# Mutations in a nanobody designed against a Fusobacterium acetyltransferase

The nanobody (VHH) covered a surface formed by several strands, a helix and neighbouring loops of a GNAT family N-acetyltransferase from Fusobacterium. This surface mixed hydrophobic side chains with lysines and acidic residues. All structures and binding effects here were model predictions, and experiments might show otherwise.

Target sequence: MIRFENILKSTLKEQKEIREWRNDPKVRKFMYNSEIINEEQHLKWIDSLKKSENIDVFFIIYAEQKIGIVSVKKISTKIYNWGIYLNNSLEKGKGIGREIGEKFLKFLFTNYEELEIIEYDVISENLISLNLALGLGMKKYKEEKNLTINNKKMNVTYLKITKQDWRKYEKNKNNS

Starting nanobody: EVQLVESGGGLVQAGGSLRLSCVASGITLGFGLKAWYRQPPGNERDWVATIRGGGTYYADSVKGRFTVSRDNAKNTLYLQMNSLEPEDTATYYCWDDFGGIWGQGTLVTVSS

Folding the sequences together gives this model.
């Protein structure tokens, strides 16, 4: 039901729709750069992904509909950072975010052989994303306070989950 | 227009030091992932170092010799390279995760 498709394998029209999702005020307000992304910036970003080995970006597909974006960025050889945002195609509160996160973390640990630790960073006031990460078994390890982000003072929470912790999470879920 | 411009490369003898700079224009180097990569002649681009928030990360081949840092007031990312070796010869690129943009590179040549 939920699957991931690298955006580079999609049509240019589908790639251009991502910009509309990213520029939605509800999505932008929790981005580290909340300015509008223009078409030239967006197309340059798409081109950069074609030559990059340090970031992969995927459509989230649910019931054959593209509902958002998940991404992974290499921090180091063994540590990757992931991100997620949804467009407005589904009603909130249906629990889909946790299912997406579970499938994506499994996808990452399965498909990236050297990967040992998945990290996540989130503006601390983005409680939906913070609670999603906590519900996936990710653990806080740092908070940076009073950062100037988008000309405002904000806090950033850092979370991580090791491959070992993920195996325990999956084992507990399958046994219940 | 959004650009990252690297500078500070050049010819240096083994054991020497260089400091590379990456100046952003048209974009504020924001919070997020900032990284240095290098491309040795005739080879693929290799990861060198990452800075994120207050944390830094290094490839094993450069750990203890290179230091990544940033100066937000100058909108600049730095790579301090010490104890340089001939295998450090490469074009060095900075990368910013906002917009996924790369600089044009600065050549470092380390002679024996």
């Amino acid at each position: 039901m939920i699957r991931f498709e690298n955006i580079l394998k999609s049509t240019l029209k589908e790639q251009k729709e991502i910009r509309e999702w990213r520029n939605d005020p509800k999505v932008r307000k929790f981005m580290y750069n909340s300015e509008i992304i223009n078409e030239e910036q967006h197309l340059k970003w798409i081109d950069s992904l074609k030559k990059s080995e340090n970031i992969d970006v995927f459509f989230i597909i649910y019931a054959e509909q593209k509902i958002g974006i998940v991404s992974v960025k290499k921090i180091s050889t063994k540590i990757y950072n992931w991100g997620i945002y949804l467009n407005n195609s589904l009603e909130k509160g249906k629990g889909i975010g946790r299912e997406i996160g579970e499938k994506f973390l499994k996808f990452l640990f399965t498909n990236y052989e050297e990967l040992e630790i998945i990290e996540y960073d989130v503006i601390s006031e983005n409680l939906i994303s913070l609670n999603l990460a906590l519900g996936l078994g990710m653990k806080k390890y740092k908070e940076e306070k009073n950062l100037t982000i988008n000309n405002k003072k904000m806090n950033v929470t850092y979370l991580k989950i090791t491959k070992q912790d993920w195996r325990k999470y999956e084992k507990n879920k399958n046994n219940s | 227009e959004v650009q990252l411009v690297e500078s500070g490369g050049g010819l240096v003898q083994a054991g020497g030091s260089l400091r590379l700079s990456c100046v952003a224009s048209g974009i504020t180097l924001g919070f997020g992932l900032k990284a240095w990569y290098r491309q040795p002649p005739g080879n693929e681009r290799d990861w060198v170092a990452t800075i994120r928030g207050g944390g830094t990360y290094y490839a094993d081949s450069v750990k203890g010799r290179f230091t990544v840092s940033r100066d937000n007031a100058k909108n600049t990312l730095y790579l301090q390279m010490n104890s340089l070796e001939p295998e450090d010869t490469a074009t060095y690129y900075c990368w910013d995760d906002f917009g996924g943009i790369w600089g044009q590179g600065t050549l470092v040549t380390v002679s024996s």

Numbering ran sequentially along each chain, without an antibody scheme. Mutations were made only in the binder, each time in the best design so far, called the template.

## 1. Asp97→Leu

Predicted binding after Asp97→Leu was far worse than that of the starting template. Asp97, in CDR3, had rested against target Lys73 and formed a salt bridge with it. Leucine is similar in size but uncharged, and the variant could not be placed confidently on the target, suggesting that the charge pair mattered.

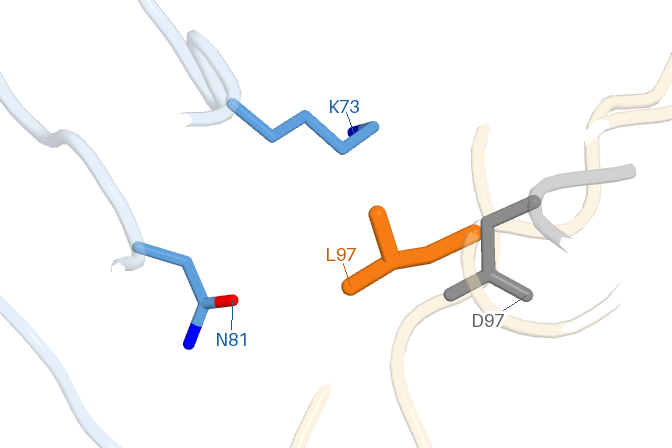
Asp97→Leu near target Lys73 and Asn81, with the old side chain gray, the new one orange and target residues blue. The close-ups each come from a single predicted structure, whose polar contacts are dashed; the text goes by what most predictions agree on, which may be fewer bonds.

## 2. Gly32→Arg/Tyr57→Phe

Introduced together, Gly32→Arg/Tyr57→Phe gave a severely compromised predicted affinity. Gly32 in CDR1 had only grazed target Tyr32, while Tyr57 in CDR2 had lain against target Ile75 and Ile79. No reliable binding mode emerged, and this design could not separate the added bulk and charge of arginine from the missing tyrosine hydroxyl.

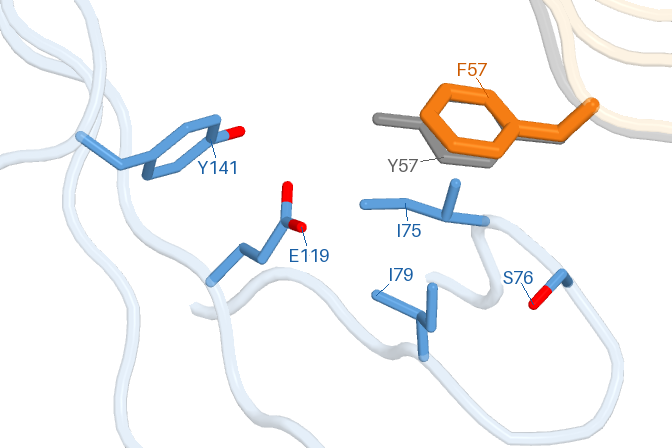
Tyr57→Phe, overlaid on the template's pose, near target Ile75, Ile79 and Glu119.

## 3. Leu29→Phe/Gly99→Ser

With Leu29→Phe/Gly99→Ser, the binder was predicted to hold the target more tightly, and this design became the template. Position 29 in CDR1 made no stable target contact with either side chain, and position 99 in CDR3 still only brushed target Trp45 and Ser48.

Elsewhere, binder Trp95 gained contact with target Ile55, binder Trp102 met target Asn54, and binder Glu44 no longer lay near the like-charged target Glu53. The benefit may therefore have been indirect, and neither mutation could be credited alone.

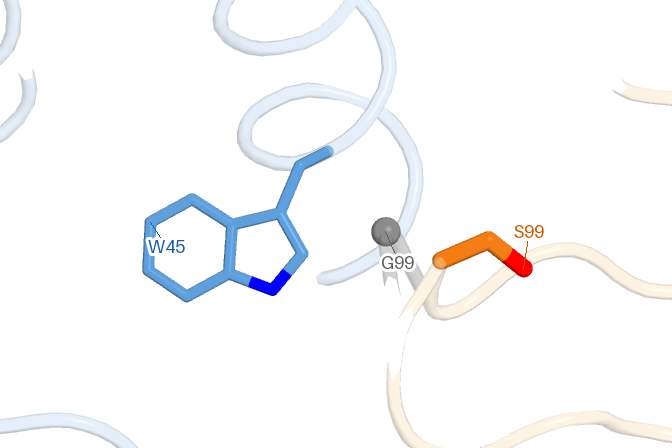
Gly99→Ser beside target Trp45.

## 4. Gly100→His

Relative to the template, Gly100→His was likely detrimental to binding. This CDR3 position kept its backbone hydrogen bond to target Ser48, and histidine added packing and a hydrogen bond with target Trp45. Binder Leu33 lost contact with target Lys73, but other contacts appeared, so the interface changes did not readily explain the decline.

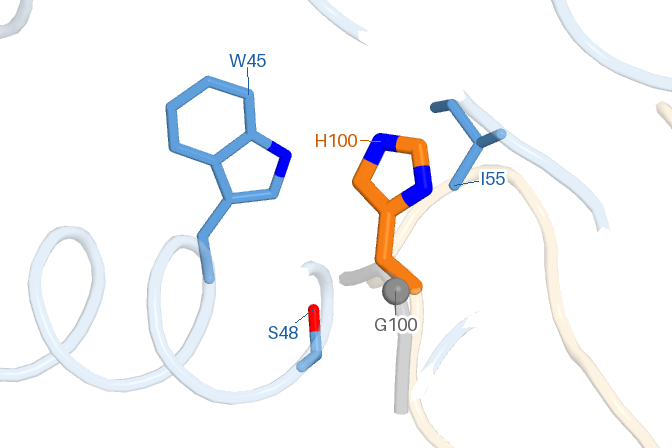
Gly100→His near target Trp45, Ser48 and Ile55.

## 5. Gly100→Pro

Gly100→Pro was a predicted gain for binding and was carried forward. Proline retained the backbone hydrogen bond to target Ser48 and nestled against Ser48, Leu49 and Ile55. Its compact, nonpolar ring plausibly suited this patch and may have stiffened CDR3. Binder Tyr57 also acquired a hydrogen bond to target Glu119.

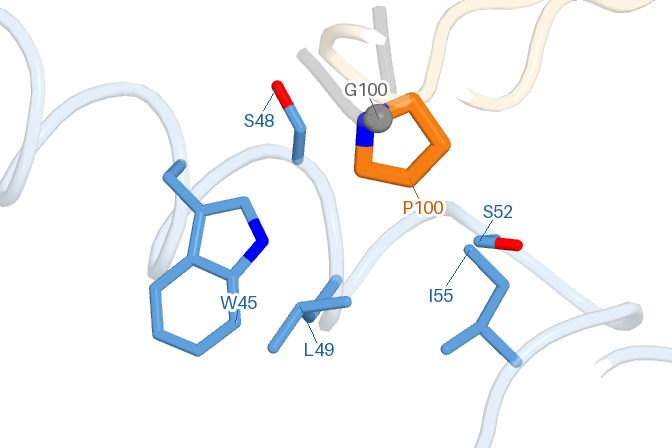
Gly100→Pro near target Ser48, Leu49 and Ile55.

## 6. Tyr57→Phe

The result for Tyr57→Phe alone was that predicted binding held steady, and the template was retained. Phenylalanine gave up the hydrogen bond to target Glu119 but still covered Ile75 and Ile79, so the ring appeared more important than the hydroxyl. Binder Arg45 gained a salt bridge with target Glu53, and binder Arg52 a hydrogen bond to target Tyr141, which may have compensated. This tolerance pointed to Gly32→Arg as the likelier problem in design 2, although the templates differed.

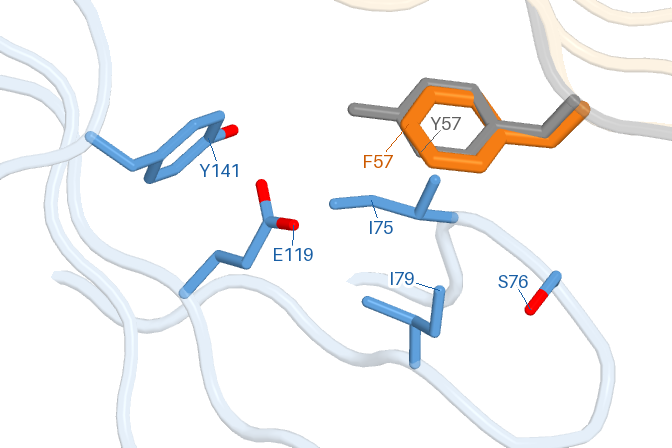
Tyr57→Phe near target Ile75, Ile79 and Glu119.

## 7. Trp95→His

Computed binding after Trp95→His fell far below that of the template. The CDR3 tryptophan had lain against target Asn54 and Ile55, whereas the histidine variant yielded no dependable complex. The smaller, more polar ring probably could not replace the broad indole surface.

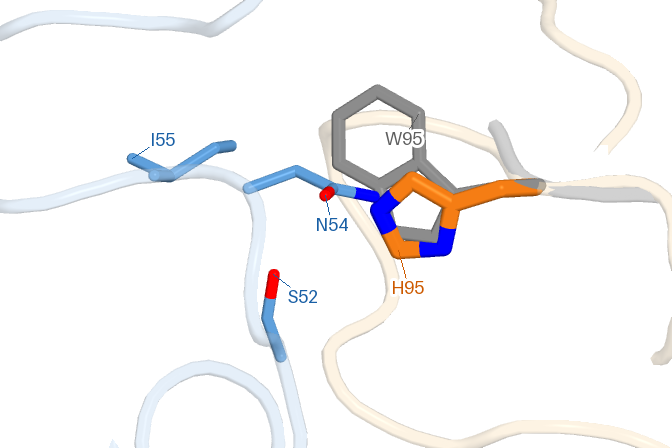
Trp95→His, overlaid on the template's pose, near target Asn54 and Ile55.

## 8. Thr50→Ile

Introduced into CDR2, Thr50→Ile sharply reduced the predicted affinity. Threonine had both touched target Ile75 and hydrogen-bonded to its backbone. Isoleucine is larger and lacks a hydroxyl, and either difference could explain why its binding mode remained uncertain.

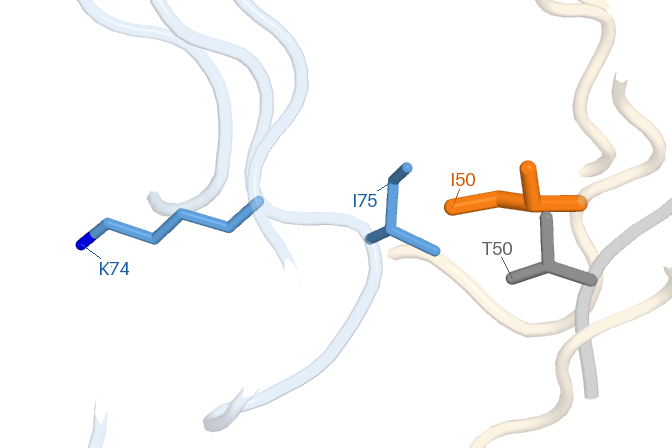
Thr50→Ile beside target Lys74 and Ile75.

## 9. Gly53→Ala

With Gly53→Ala, the binder was predicted to bind about as before, and the mutation was not kept. In the template, this CDR2 glycine had made a backbone hydrogen bond to target Lys142. Alanine only skimmed Lys142, Glu144 and Tyr158. New hydrogen bonds from binder Arg52 to target Tyr141 and from binder Trp102 to the target Ser52 backbone may have offset the loss.

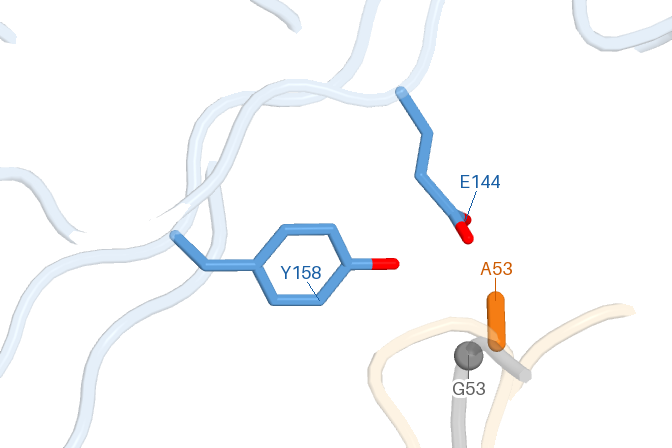
Gly53→Ala near target Glu144 and Tyr158.

## 10. Asp97→His

Asp97→His was likely highly detrimental to binding relative to the template. Histidine, though polar, has no negative charge with which to preserve the salt bridge to target Lys73. As with leucine, no confident placement was found, strengthening the inference that this position needed an acid.

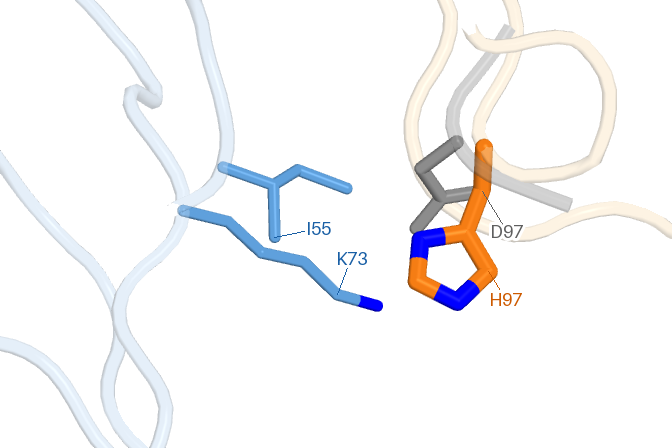
Asp97→His, overlaid on the template's pose, near target Ile55 and Lys73.

## 11. Gly53→Phe/Pro100→Ile

Gly53→Phe/Pro100→Ile was a predicted loss for binding. Phe53 reached target Leu147 but lacked glycine's backbone hydrogen bond to Lys142. Ile100 lay against target Trp45, Ser48, Leu49 and Ile55 but lost the backbone hydrogen bond to Ser48. The extra hydrophobic contact apparently did not repay these losses, though neither mutation was tested alone.

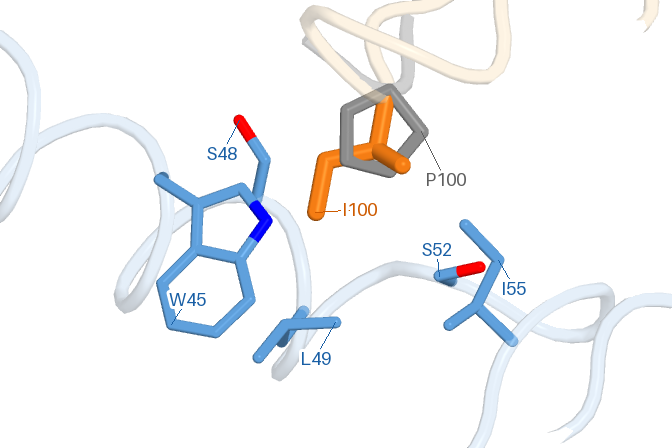
Pro100→Ile near target Trp45, Ser48, Leu49 and Ile55.

## 12. Gly55→Asp

The result for Gly55→Asp was that predicted binding improved, making this design the new template. The CDR2 glycine had scarcely reached target Lys142, whereas aspartate formed a salt bridge with it. This charge pairing was the most direct explanation.

Binder Arg45 also paired with target Glu53, binder Trp47 met target Lys74, and binder Arg52 hydrogen-bonded to target Tyr141. The hydrogen bond from binder Tyr57 to target Glu119 disappeared, as did the contact of binder Trp95 with target Ile55.

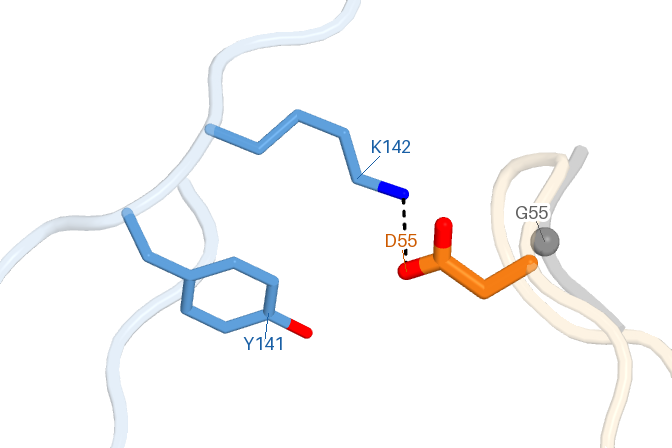
Gly55→Asp near target Tyr141 and Lys142.

## 13. Thr50→Val

Modelled binding after Thr50→Val was much weaker than that of the template. Valine nearly matches threonine in shape but has a methyl in place of the hydroxyl. It lost the hydrogen bond to the target Ile75 backbone and made only marginal contact with that residue, implicating the hydroxyl rather than size alone.

The disturbance spread: binder Leu33 left target Ile75, binder Tyr37 lost its hydrogen bond to target Asn54, and binder Arg45 lost its salt bridge with target Glu53.

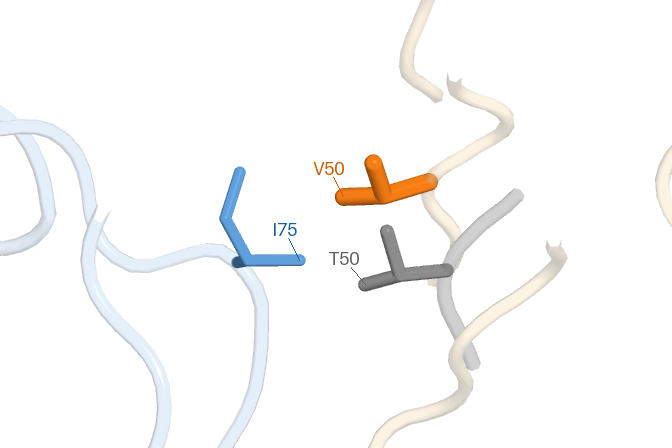
Thr50→Val beside target Ile75.

## 14. Gly53→Leu/Pro100→Phe

Introduced into the template, Gly53→Leu/Pro100→Phe greatly compromised the predicted affinity. The original residues had made backbone hydrogen bonds to target Lys142 and Ser48, respectively, and proline had also contacted Leu49 and Ile55. The variant had no trustworthy binding mode. Crowding at either site was plausible, but the effects could not be separated.

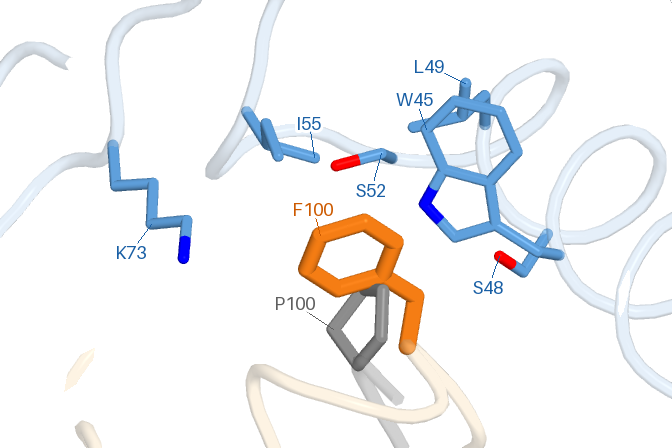
Pro100→Phe near target Trp45, Ser48, Leu49 and Ile55.

## 15. Thr50→Phe

With Thr50→Phe, the binder was predicted to hold the target far more loosely and could not be positioned reliably. Phenylalanine removed the hydroxyl that had probably engaged the target Ile75 backbone, and put a large ring at a site of close contact.

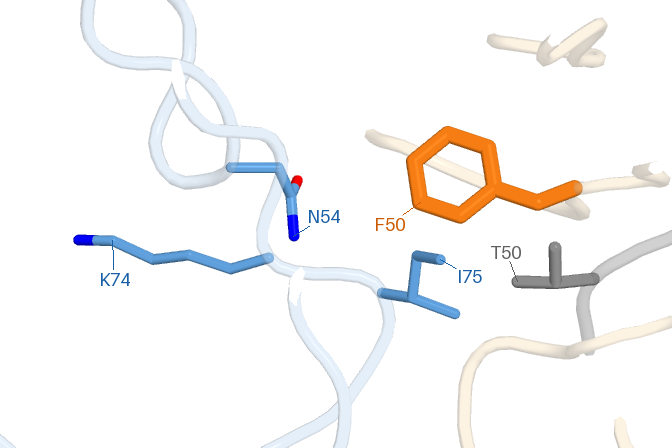
Thr50→Phe near target Asn54, Lys74 and Ile75.

## 16. Thr50→Ile

Relative to the template containing Asp55, Thr50→Ile was again likely very detrimental to binding, with no well-defined complex. The added salt bridge to target Lys142 evidently did not make threonine's hydrogen bond to target Ile75 dispensable. Every replacement tried at position 50 had lacked a hydroxyl.

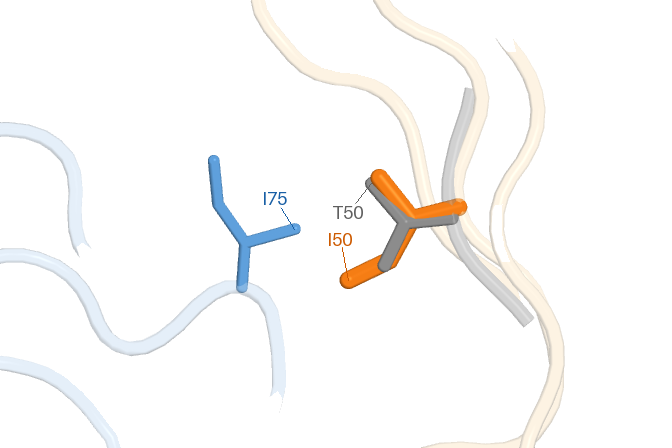
Thr50→Ile beside target Ile75.

## 17. Gly53→Ser/Tyr57→Asp

Gly53→Ser/Tyr57→Asp was a large predicted loss for binding. Ser53 exchanged the backbone hydrogen bond to target Lys142 for a hydrogen bond to Glu144 and packing against Glu144 and Tyr158. Asp57 abandoned target Ile75 and hardly reached Ile79. The binder shifted, and its Phe31 lost contact with target Val156 and Tyr158. Replacing an aromatic ring with a charge beside hydrophobic residues was a plausible cause, but serine's share remained unknown.

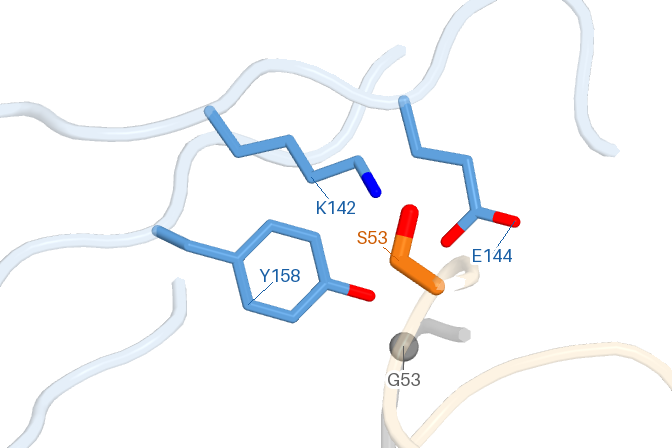
Gly53→Ser near target Lys142, Glu144 and Tyr158.

## Final design and interface preferences

Design 12 was the best overall, carrying Leu29→Phe/Gly55→Asp/Gly99→Ser/Gly100→Pro. Its interface was modelled with confidence, and its predicted binding was far better than that of the starting nanobody.

Final nanobody: EVQLVESGGGLVQAGGSLRLSCVASGITFGFGLKAWYRQPPGNERDWVATIRGGDTYYADSVKGRFTVSRDNAKNTLYLQMNSLEPEDTATYYCWDDFSPIWGQGTLVTVSS

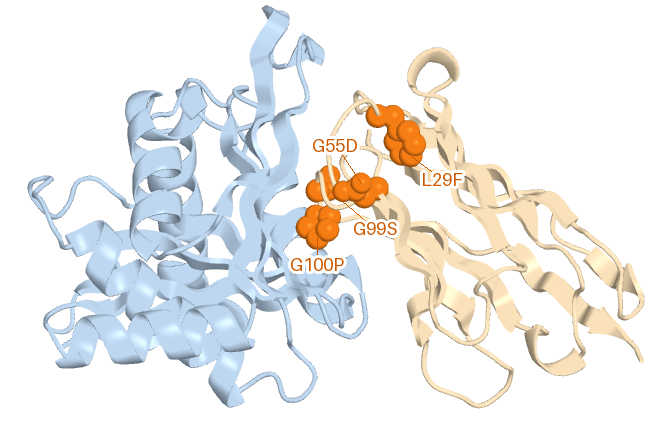
The final complex, with the target pale blue, the binder pale orange and side chains that differ from the start as orange spheres.

The predictions favored a binder with Thr50 hydrogen-bonded to the target Ile75 backbone, and acidic residues at positions 97 and 55 facing target Lys73 and Lys142. They also favored tryptophan at 95 against target Asn54, an aromatic ring at 57 over target Ile75 and Ile79, and proline at 100 against target Leu49 and Ile55. Position 53 accepted glycine or alanine.

Binder Phe31 lay against target Tyr32, Leu147, Val156 and Tyr158, and binder Arg52 formed salt bridges with target Glu119 and Asp121. Framework residues Tyr37, Arg45, Trp47 and Trp102 extended the interface. None of these was mutated, so their importance rested on modelled contacts alone.

The predictions disfavored nonpolar replacements at 50, loss of the charge at 97, and histidine at 95 or 100. Less certainly, because they arose only in pairs, they argued against arginine at 32, aspartate at 57, and bulky hydrophobic side chains at 53 and 100.